Engineer: The target is a thioesterase domain-containing protein: MTDRFAKAARDGTTHVDGFNQISQGLLPGHMGIEFTHMEPDRIEAFLQIEQHHLNPSGFLHGGTVVSLADTLAGYATVINLPEGATGFTTIELKTNFLSTAANGKLFGRAKPLHIGRSTQVWDVETWREADQKITAHFRCTQMVFFAKG

The starting minibinder is: HKPINYKGMNREQRIETAIDIIQMAIAEIKLEKEEVASPGGTKATRRALHASKMLLDMLLNHHEMTFGEQAAADAKKMAEEGLR

The two are predicted to dock like this:
Amino acid sequence: MTDRFAKAARDGTTHVDGFNQISQGLLPGHMGIEFTHMEPDRIEAFLQIEQHHLNPSGFLHGGTVVSLADTLAGYATVINLPEGATGFTTIELKTNFLSTAANGKLFGRAKPLHIGRSTQVWDVETWREADQKITAHFRCTQMVFFAKG
Amino acid sequence: HKPINYKGMNREQRIETAIDIIQMAIAEIKLEKEEVASPGGTKATRRALHASKMLLDMLLNHHEMTFGEQAAADAKKMAEEGLR
């Protein structure tokens, strides 16, 4: 019995592929964000730091880091939307910038703090390639929408 | 499993291919659930099915919002040119 697509979905390969394709032509693709892992409780992505990611001081722009983290949290929310949901919106996000980088890859990992019917809360940590030091901690709150009943 | 080859595809074709792949995954998962003794299949299978449905919904909505209006506009224009 061949179940190639089902197996790929169970290990997240199908989801990684689909989200990477939709990202191209949108902000995540323009930022170079590339997903590498997608399970409901662990979503991972990276970007290769290029000059357009940097602020005038030659280090990662805070917006670059937020873009990676927010994309991670948003796609994580989508795959965890409850049955009947029609979408979501971000109510609040906050980032603490703990270090920075100027080159190499920037990695991110999203993990859920809370997955409820009406709200979800996601934590994202980002870290730099060179020594795996944490560059930022991000948290956001998502409000889930349903069709009116 | 074999990586998807998107070489030569435009953006709409890439999204359509991703939709096809996720639809095939959903179909295969549903067949697995029918063959498993426990209701609804394994936890991993149920999680994969759910995530796949959510991704599919997002891809379909994106496709419609991005390309459907042009396709509808194209179809309307063709119909108007073909009317007698």
């Amino acid at each position: 019995m061949t179940d190639r697509f089902a197996k790929a979905a169970r290990d997240g390969t199908t989801h990684v592929d689909g989200f990477n394709q939709i990202s191209q032509g949108l902000l995540p693709g323009h930022m170079g964000i590339e997903f590498t892992h997608m399970e409901p409780d662990r979503i991972e992505a990276f970007l290769q730091i290029e000059q357009h990611h940097l602020n005038p001081s030659g280090f990662l722009h805070g917006g670059t880091v937020v873009s990676l983290a927010d994309t991670l949290a948003g796609y994580a929310t989508v795959i965890n939307l409850p049955e009947g949901a029609t979408g979501f919106t971000t109510i609040e996000l906050k980032t603490n910038f703990l270090s920075t980088a100027a080159n190499g890859k920037l990695f991110g990992r999203a993990k859920p703090l809370h997955i409820g019917r009406s709200t979800q809360v996601w934590d994202v940590e980002t870290w730099r390639e060179a020594d795996q030091k944490i560059t930022a901690h991000f948290r956001c709150t998502q409000m889930v929408f349903f069709a009116k009943g | 499993h074999k990586p998807i080859n998107y070489k030569g595809m435009n953006r709409e074709q890439r999204i359509e291919t991703a939709i096809d792949i996720i639809q095939m995954a959903i179909a295969e998962i549903k067949l697995e659930k029918e063959e498993v003794a426990s209701p609804g299949g394994t936890k991993a299978t149920r999680r994969a099915l759910h995530a796949s449905k959510m991704l599919l919904d997002m891809l379909l909505n994106h496709h419609e919002m991005t390309f459907g209006e042009q396709a509808a506009a194209d179809a309307k224009k063709m119909a108007e040119e073909g009317l007698r």

Analyst: All the structures and binding outcomes here are computed rather than measured.

Engineer: Do the binder mutations Ile4 to Lys, Ile29 to Phe and Glu32 to Asn tend to improve or spoil binding?

Analyst: They tend to spoil predicted binding. In helix 1, Phe29 covers more target surface, but Asn32 trades a salt bridge with target Arg10 for a hydrogen bond to target Asp3. In the binder's opening loop, positions 4 and 6 both lose hold of target Asp17.

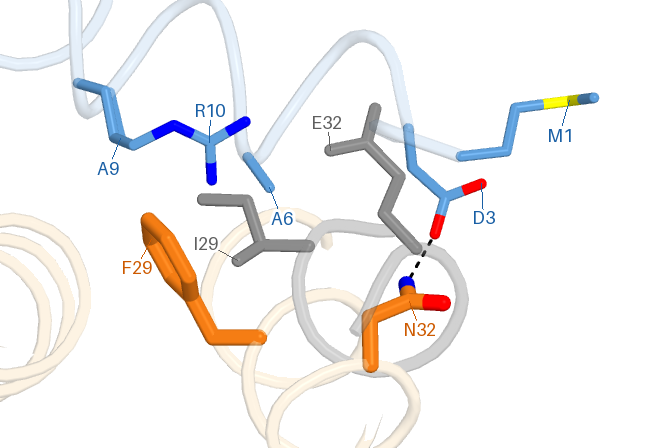
Ile29 to Phe and Glu32 to Asn near target Asp3, Ala6 and Arg10, with old side chains gray, new ones orange and target residues blue. In every panel, a dashed line is a polar contact in that particular model; the discussion ignores those that don't recur across predictions.

Engineer: Before I order Ile15 to Phe with Ala25 to Gln, does that hurt binding?

Analyst: Yes, predicted binding suffers badly, with no reliable placement of the binder. In helix 1, Ile15 normally rests against target Gln21 and Ile22, and Ala25 against target Phe5. Larger side chains may not fit there.

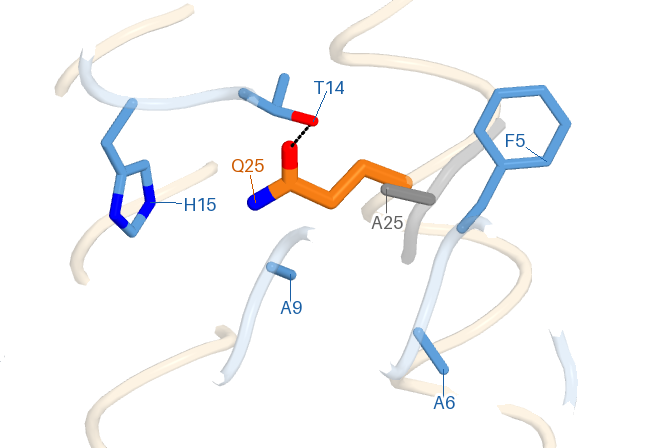
Ala25 to Gln near target Phe5, Ala9 and Thr14.

Engineer: What would you anticipate from Arg14 to Ser with Ile21 to Phe?

Analyst: A steep predicted decline, with no settled pose. Serine is probably too short for Arg14's hydrogen bonds to target Gln21 and Gln24. Further along helix 1, a ring could crowd Ile21's site against target Phe5 and Thr14.

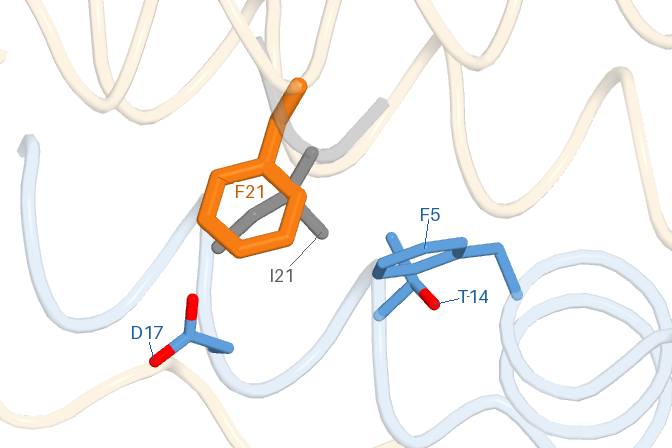
Ile21 to Phe, laid onto the earlier pose, near target Phe5, Thr14 and Asp17.

Engineer: Say whether Ile15 to Val, Ile21 to Leu and Ala51 to Arg raise binding.

Analyst: They don't; predicted binding falls sharply and the docking is uncertain. The helix 1 mutations are conservative, whereas Arg51 puts bulk and charge where helix 2 meets target Ile79. That makes it the likeliest cause, though it isn't isolated.

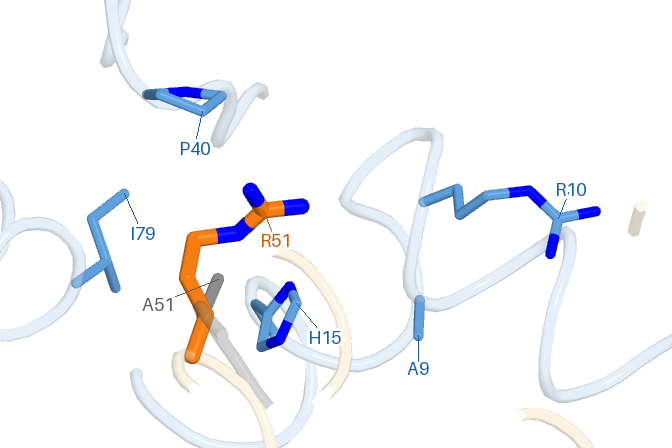
Ala51 to Arg near target Arg10, His15 and Ile79.

Engineer: What's the likely effect of Ala48 to Ile with Leu59 to Met?

Analyst: Likely a large loss, with no dependable pose predicted. In helix 2, Ala48 lies against target Ala9 and Arg10, perhaps too closely for a branched side chain. Leu59 meets target Ile22, and methionine at least keeps that position hydrophobic.

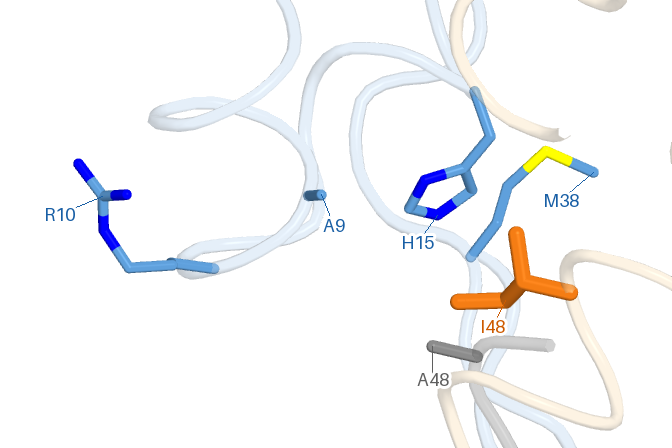
Ala48 to Ile near target Ala9, Arg10 and His15.

Engineer: Does Leu59 to Met with His62 to Met tend to improve or spoil binding?

Analyst: It tends to improve predicted binding, and this mutant replaces the start as the running best. Both methionines lean on target Ile22, possibly molding around it, although the contacts show no obvious gain. Since Met59 is tolerated here, Ile48 probably caused the previous loss.

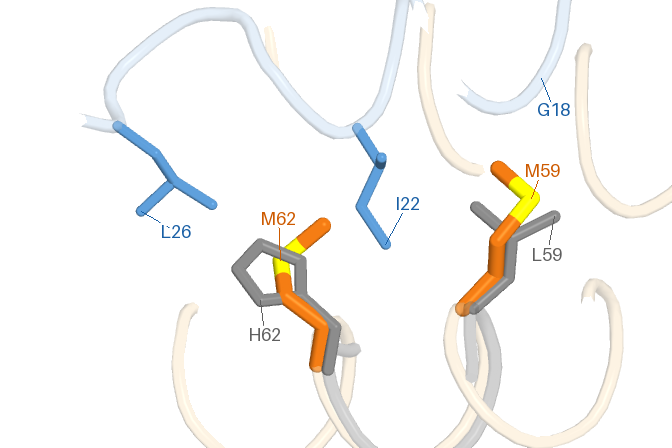
Leu59 to Met and His62 to Met near target Gly18, Ile22 and Leu26.

Engineer: Before I order Tyr6 to Val with Glu32 to Met, does that hurt binding?

Analyst: Yes, modelled binding suffers greatly, and no clear pose emerges. Valine cannot supply the loop tyrosine's hydrogen bond to target Asp17, and methionine cannot replace Glu32's salt bridge with target Arg10. Either loss could matter.

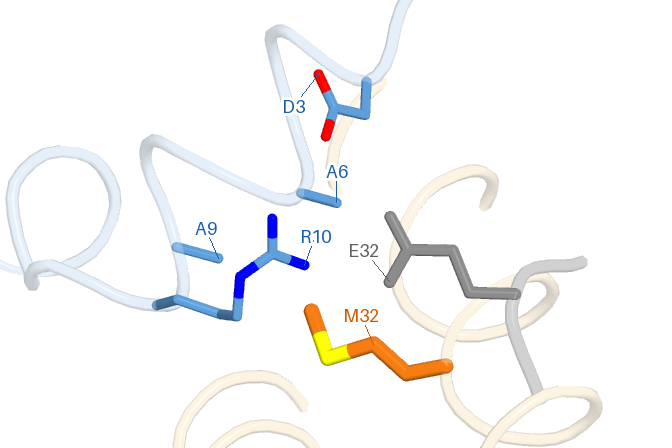
Glu32 to Met, laid onto the earlier pose, near target Asp3 and Arg10.

Engineer: What would you anticipate from His1 to Asn, Arg14 to Phe and Ala18 to Gly?

Analyst: A large predicted decline, with a shifted pose. Phe14 still touches target Gln21 and Gln24 but lacks arginine's hydrogen-bonding side chain. Gly18 hardly reaches target Gln21 and may loosen helix 1. Position 1 has little contact to lose, but binder Tyr6 and Arg11 both give up hydrogen bonds.

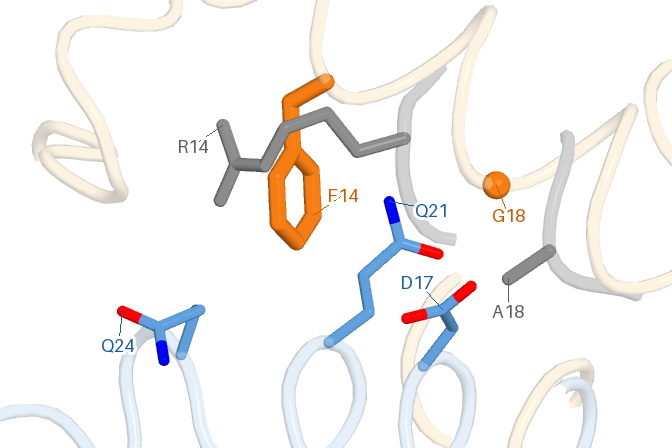
Arg14 to Phe and Ala18 to Gly near target Asp17, Gln21 and Gln24.

Engineer: Say whether Met24 to Lys with His50 to Phe raises binding.

Analyst: It does in the prediction, giving a new running best. In helix 2, His50's hydrogen bond to the backbone of target Leu81 gives way to a phenyl ring lying along the target loop from Leu81 to Ala85. Lys24 loses methionine's contact with target Phe5 and only grazes target Thr14. The binder also shifts, so its His1 and Tyr6 hydrogen-bond to target Asp17 and Gln21, respectively. The broader loop coverage plausibly helps, but neither mutation is isolated.

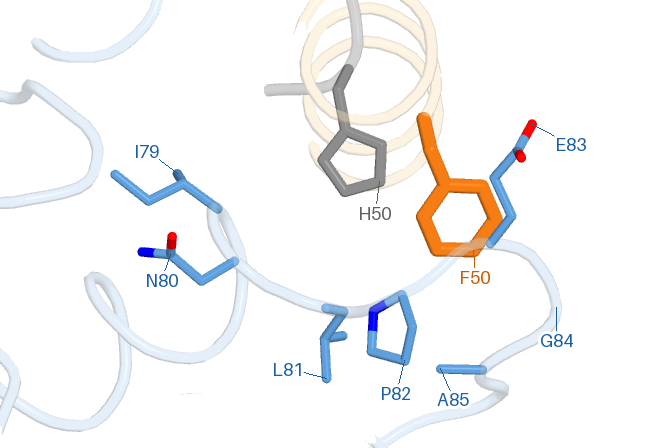
His50 to Phe beside target residues Ile79 through Ala85.

Engineer: What's the likely effect of Glu28 to Leu with Phe50 to Ile?

Analyst: Likely a gain in predicted binding, so both carry forward. In helix 1, Leu28 gives up a hydrogen bond to target Thr14 but stays against it and target Ala9, a patch that may prefer an uncharged partner. Ile50 covers less of the target loop. Meanwhile, binder Asp20 gains a salt bridge with target Arg4, and binder Gln23 and Lys24 reach target Phe5.

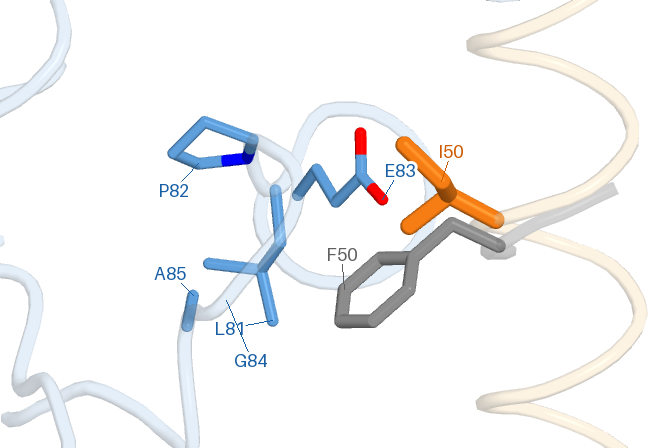
Phe50 to Ile beside target residues Leu81 through Ala85.

Engineer: Does Asp20 to Glu with Gln23 to Asn tend to improve or spoil binding?

Analyst: It seems to do neither in the prediction, so the running best stands. These helix 1 positions let go of target Arg4 and Phe5, while binder Lys24 picks up target Thr14. The lost contacts may be minor, or offset by the new one.

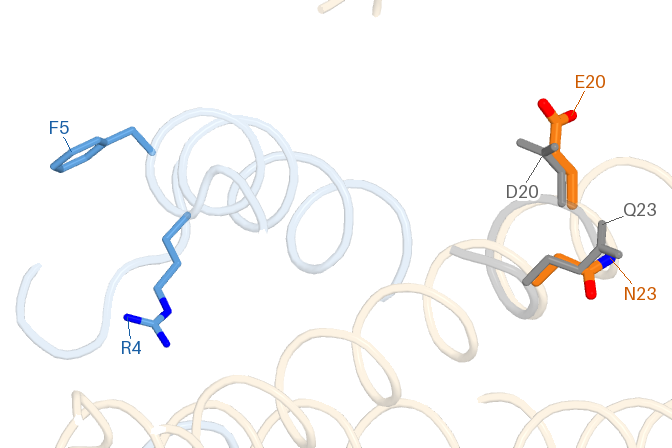
Asp20 to Glu and Gln23 to Asn near target Arg4 and Phe5.

Engineer: Before I order Pro3 to Glu with Ile21 to Arg, does that hurt binding?

Analyst: Yes, predicted binding suffers heavily, leaving no trustworthy pose. Ile21 now sits against target Asp17 and Gln21, where a long, charged arginine may not fit despite the nearby acid. Pro3 only brushes target Glu34, but a glutamate in that binder loop could repel it.

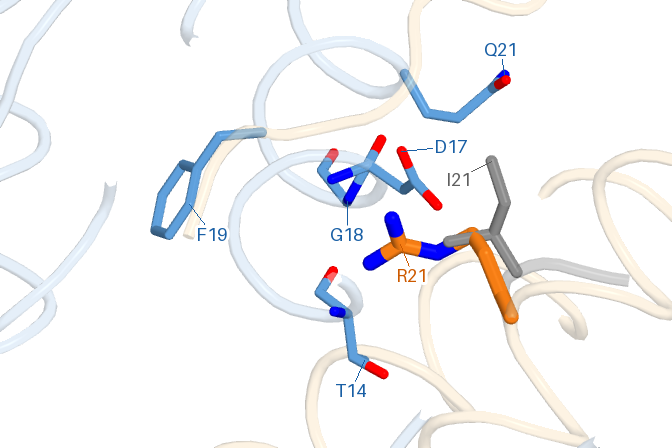
Ile21 to Arg, laid onto the earlier pose, near target Asp17, Gly18 and Gln21.

Engineer: What would you anticipate from Met59 to Leu with Met62 to Asn?

Analyst: A severe predicted decline, with the binder's placement unresolved. Both methionines cover target Ile22, and Met62 now also reaches target Leu26. Leu59 is compatible with the starting pose, so suspicion falls on Asn62, which is short and polar for this hydrophobic patch.

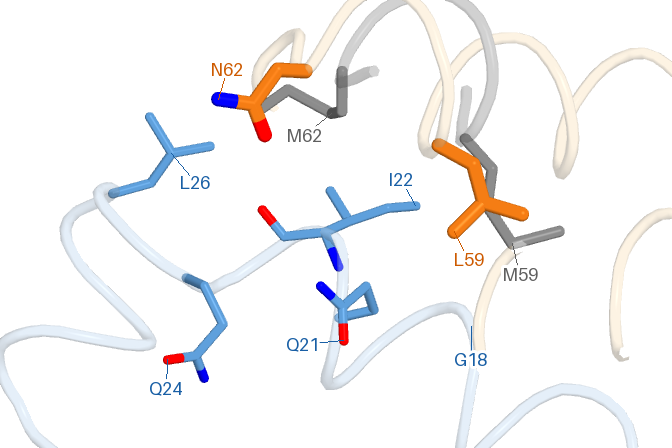
Met59 to Leu and Met62 to Asn near target Ile22, Gln24 and Leu26.

Engineer: Say whether Asp20 to Glu, Ile50 to Phe and Met62 to His raise binding.

Analyst: They do, as modelled, and this mutant becomes the running best. Glu20 keeps the salt bridge with target Arg4 and adds contact with target Phe5. Phe50 again spans the target loop. His62 still covers target Ile22 and Leu26 while hydrogen-bonding to the backbone of target Ile22 and Gln24. Each adds contact, so the credit cannot be assigned to one.

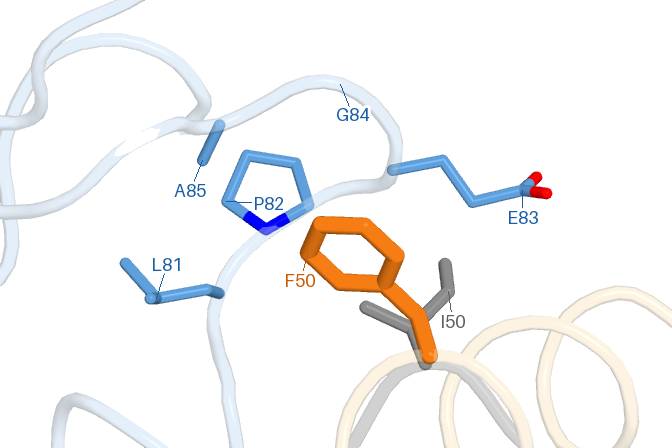
Ile50 to Phe beside target residues Leu81 through Ala85.

Engineer: What's the likely effect of Ala27 to Lys with Arg47 to Ile?

Analyst: Likely a large loss, with no convincing pose predicted. Ala27 in helix 1 nestles against target Phe5, where lysine could be too bulky. Arg47 in helix 2 only skims target Asn80, Pro82 and Ile115, so its contacts explain little.

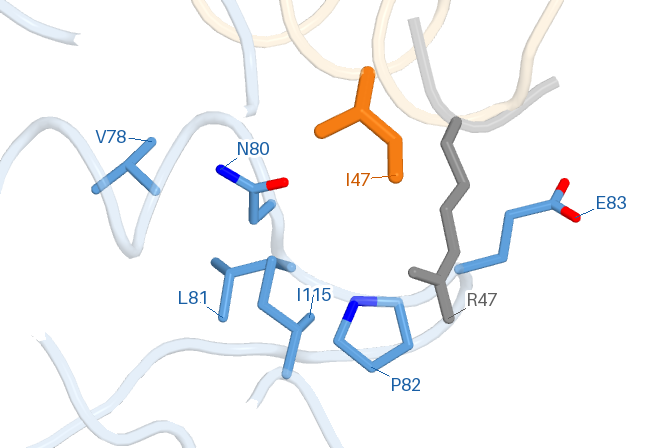
Arg47 to Ile, laid onto the earlier pose, near target Asn80, Pro82 and Ile115.

Engineer: Does Phe50 to His with Met58 to Ile tend to improve or spoil binding?

Analyst: It tends to spoil predicted binding severely, and the pose becomes unreliable. Histidine may cover the target loop less well than phenylalanine. Met58 reaches from helix 2 to target Phe19, Ile22 and Val78, a hydrophobic cluster that the shorter, branched isoleucine may fill poorly.

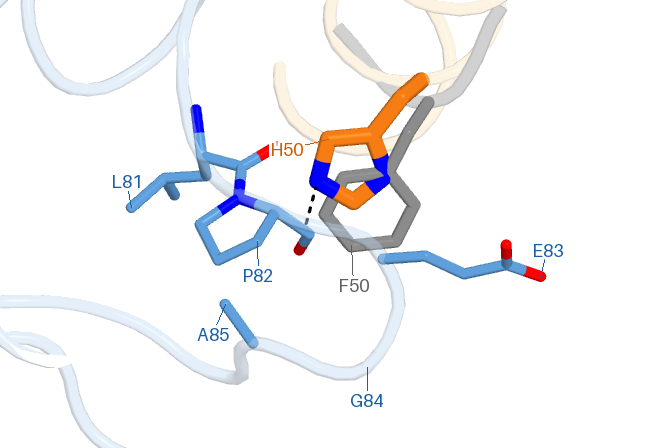
Phe50 to His beside target residues Leu81 through Ala85.

Engineer: Which design is best overall?

Analyst: The one carrying Asp20 to Glu, Met24 to Lys, Glu28 to Leu, His50 to Phe and Leu59 to Met. It has a confidently modelled interface and is predicted to bind far better than the start: HKPINYKGMNREQRIETAIEIIQKAIALIKLEKEEVASPGGTKATRRALFASKMLLDMMLNHHEMTFGEQAAADAKKMAEEGLR

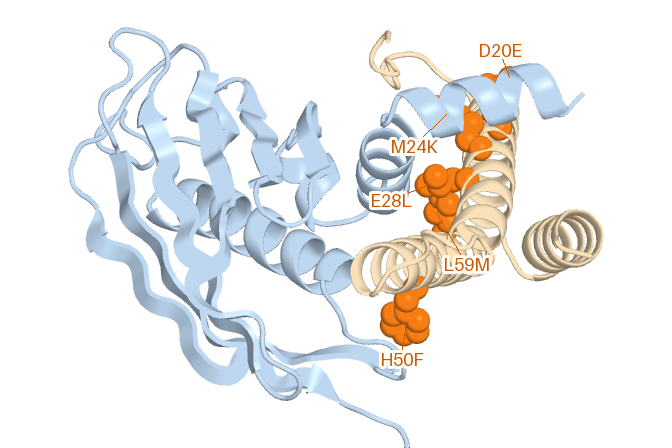
The final complex, with the target pale blue, the binder pale orange and side chains that differ from the start as orange spheres.

Engineer: What does this target want from a binder?

Analyst: The predictions favor a largely hydrophobic face on helix 2. Leu55, Met58 and Met59 cover the patch around target Phe19 and Ile22, small Ala51 meets target Ile79, and aromatic Phe50 lies along the target loop. Polar partners complete that face, with Arg46 at target Glu83, Ser52 at target His15 and His62 at the target backbone.

On helix 1, they favor nonpolar Ile21 and Leu28, small Ala27 against target Phe5, and complementary charges, with Glu20 at target Arg4 and Lys24 at target Asp17. The binder's His1 and Tyr6 add hydrogen bonds from the opening loop.

They disfavor enlarging the binder's interface alanines, putting a ring or charge at position 21, shortening positions 58 or 62, and removing the hydrogen-bonding side chains of Tyr6 or Arg14. Each of these warnings is an inference from combined mutations.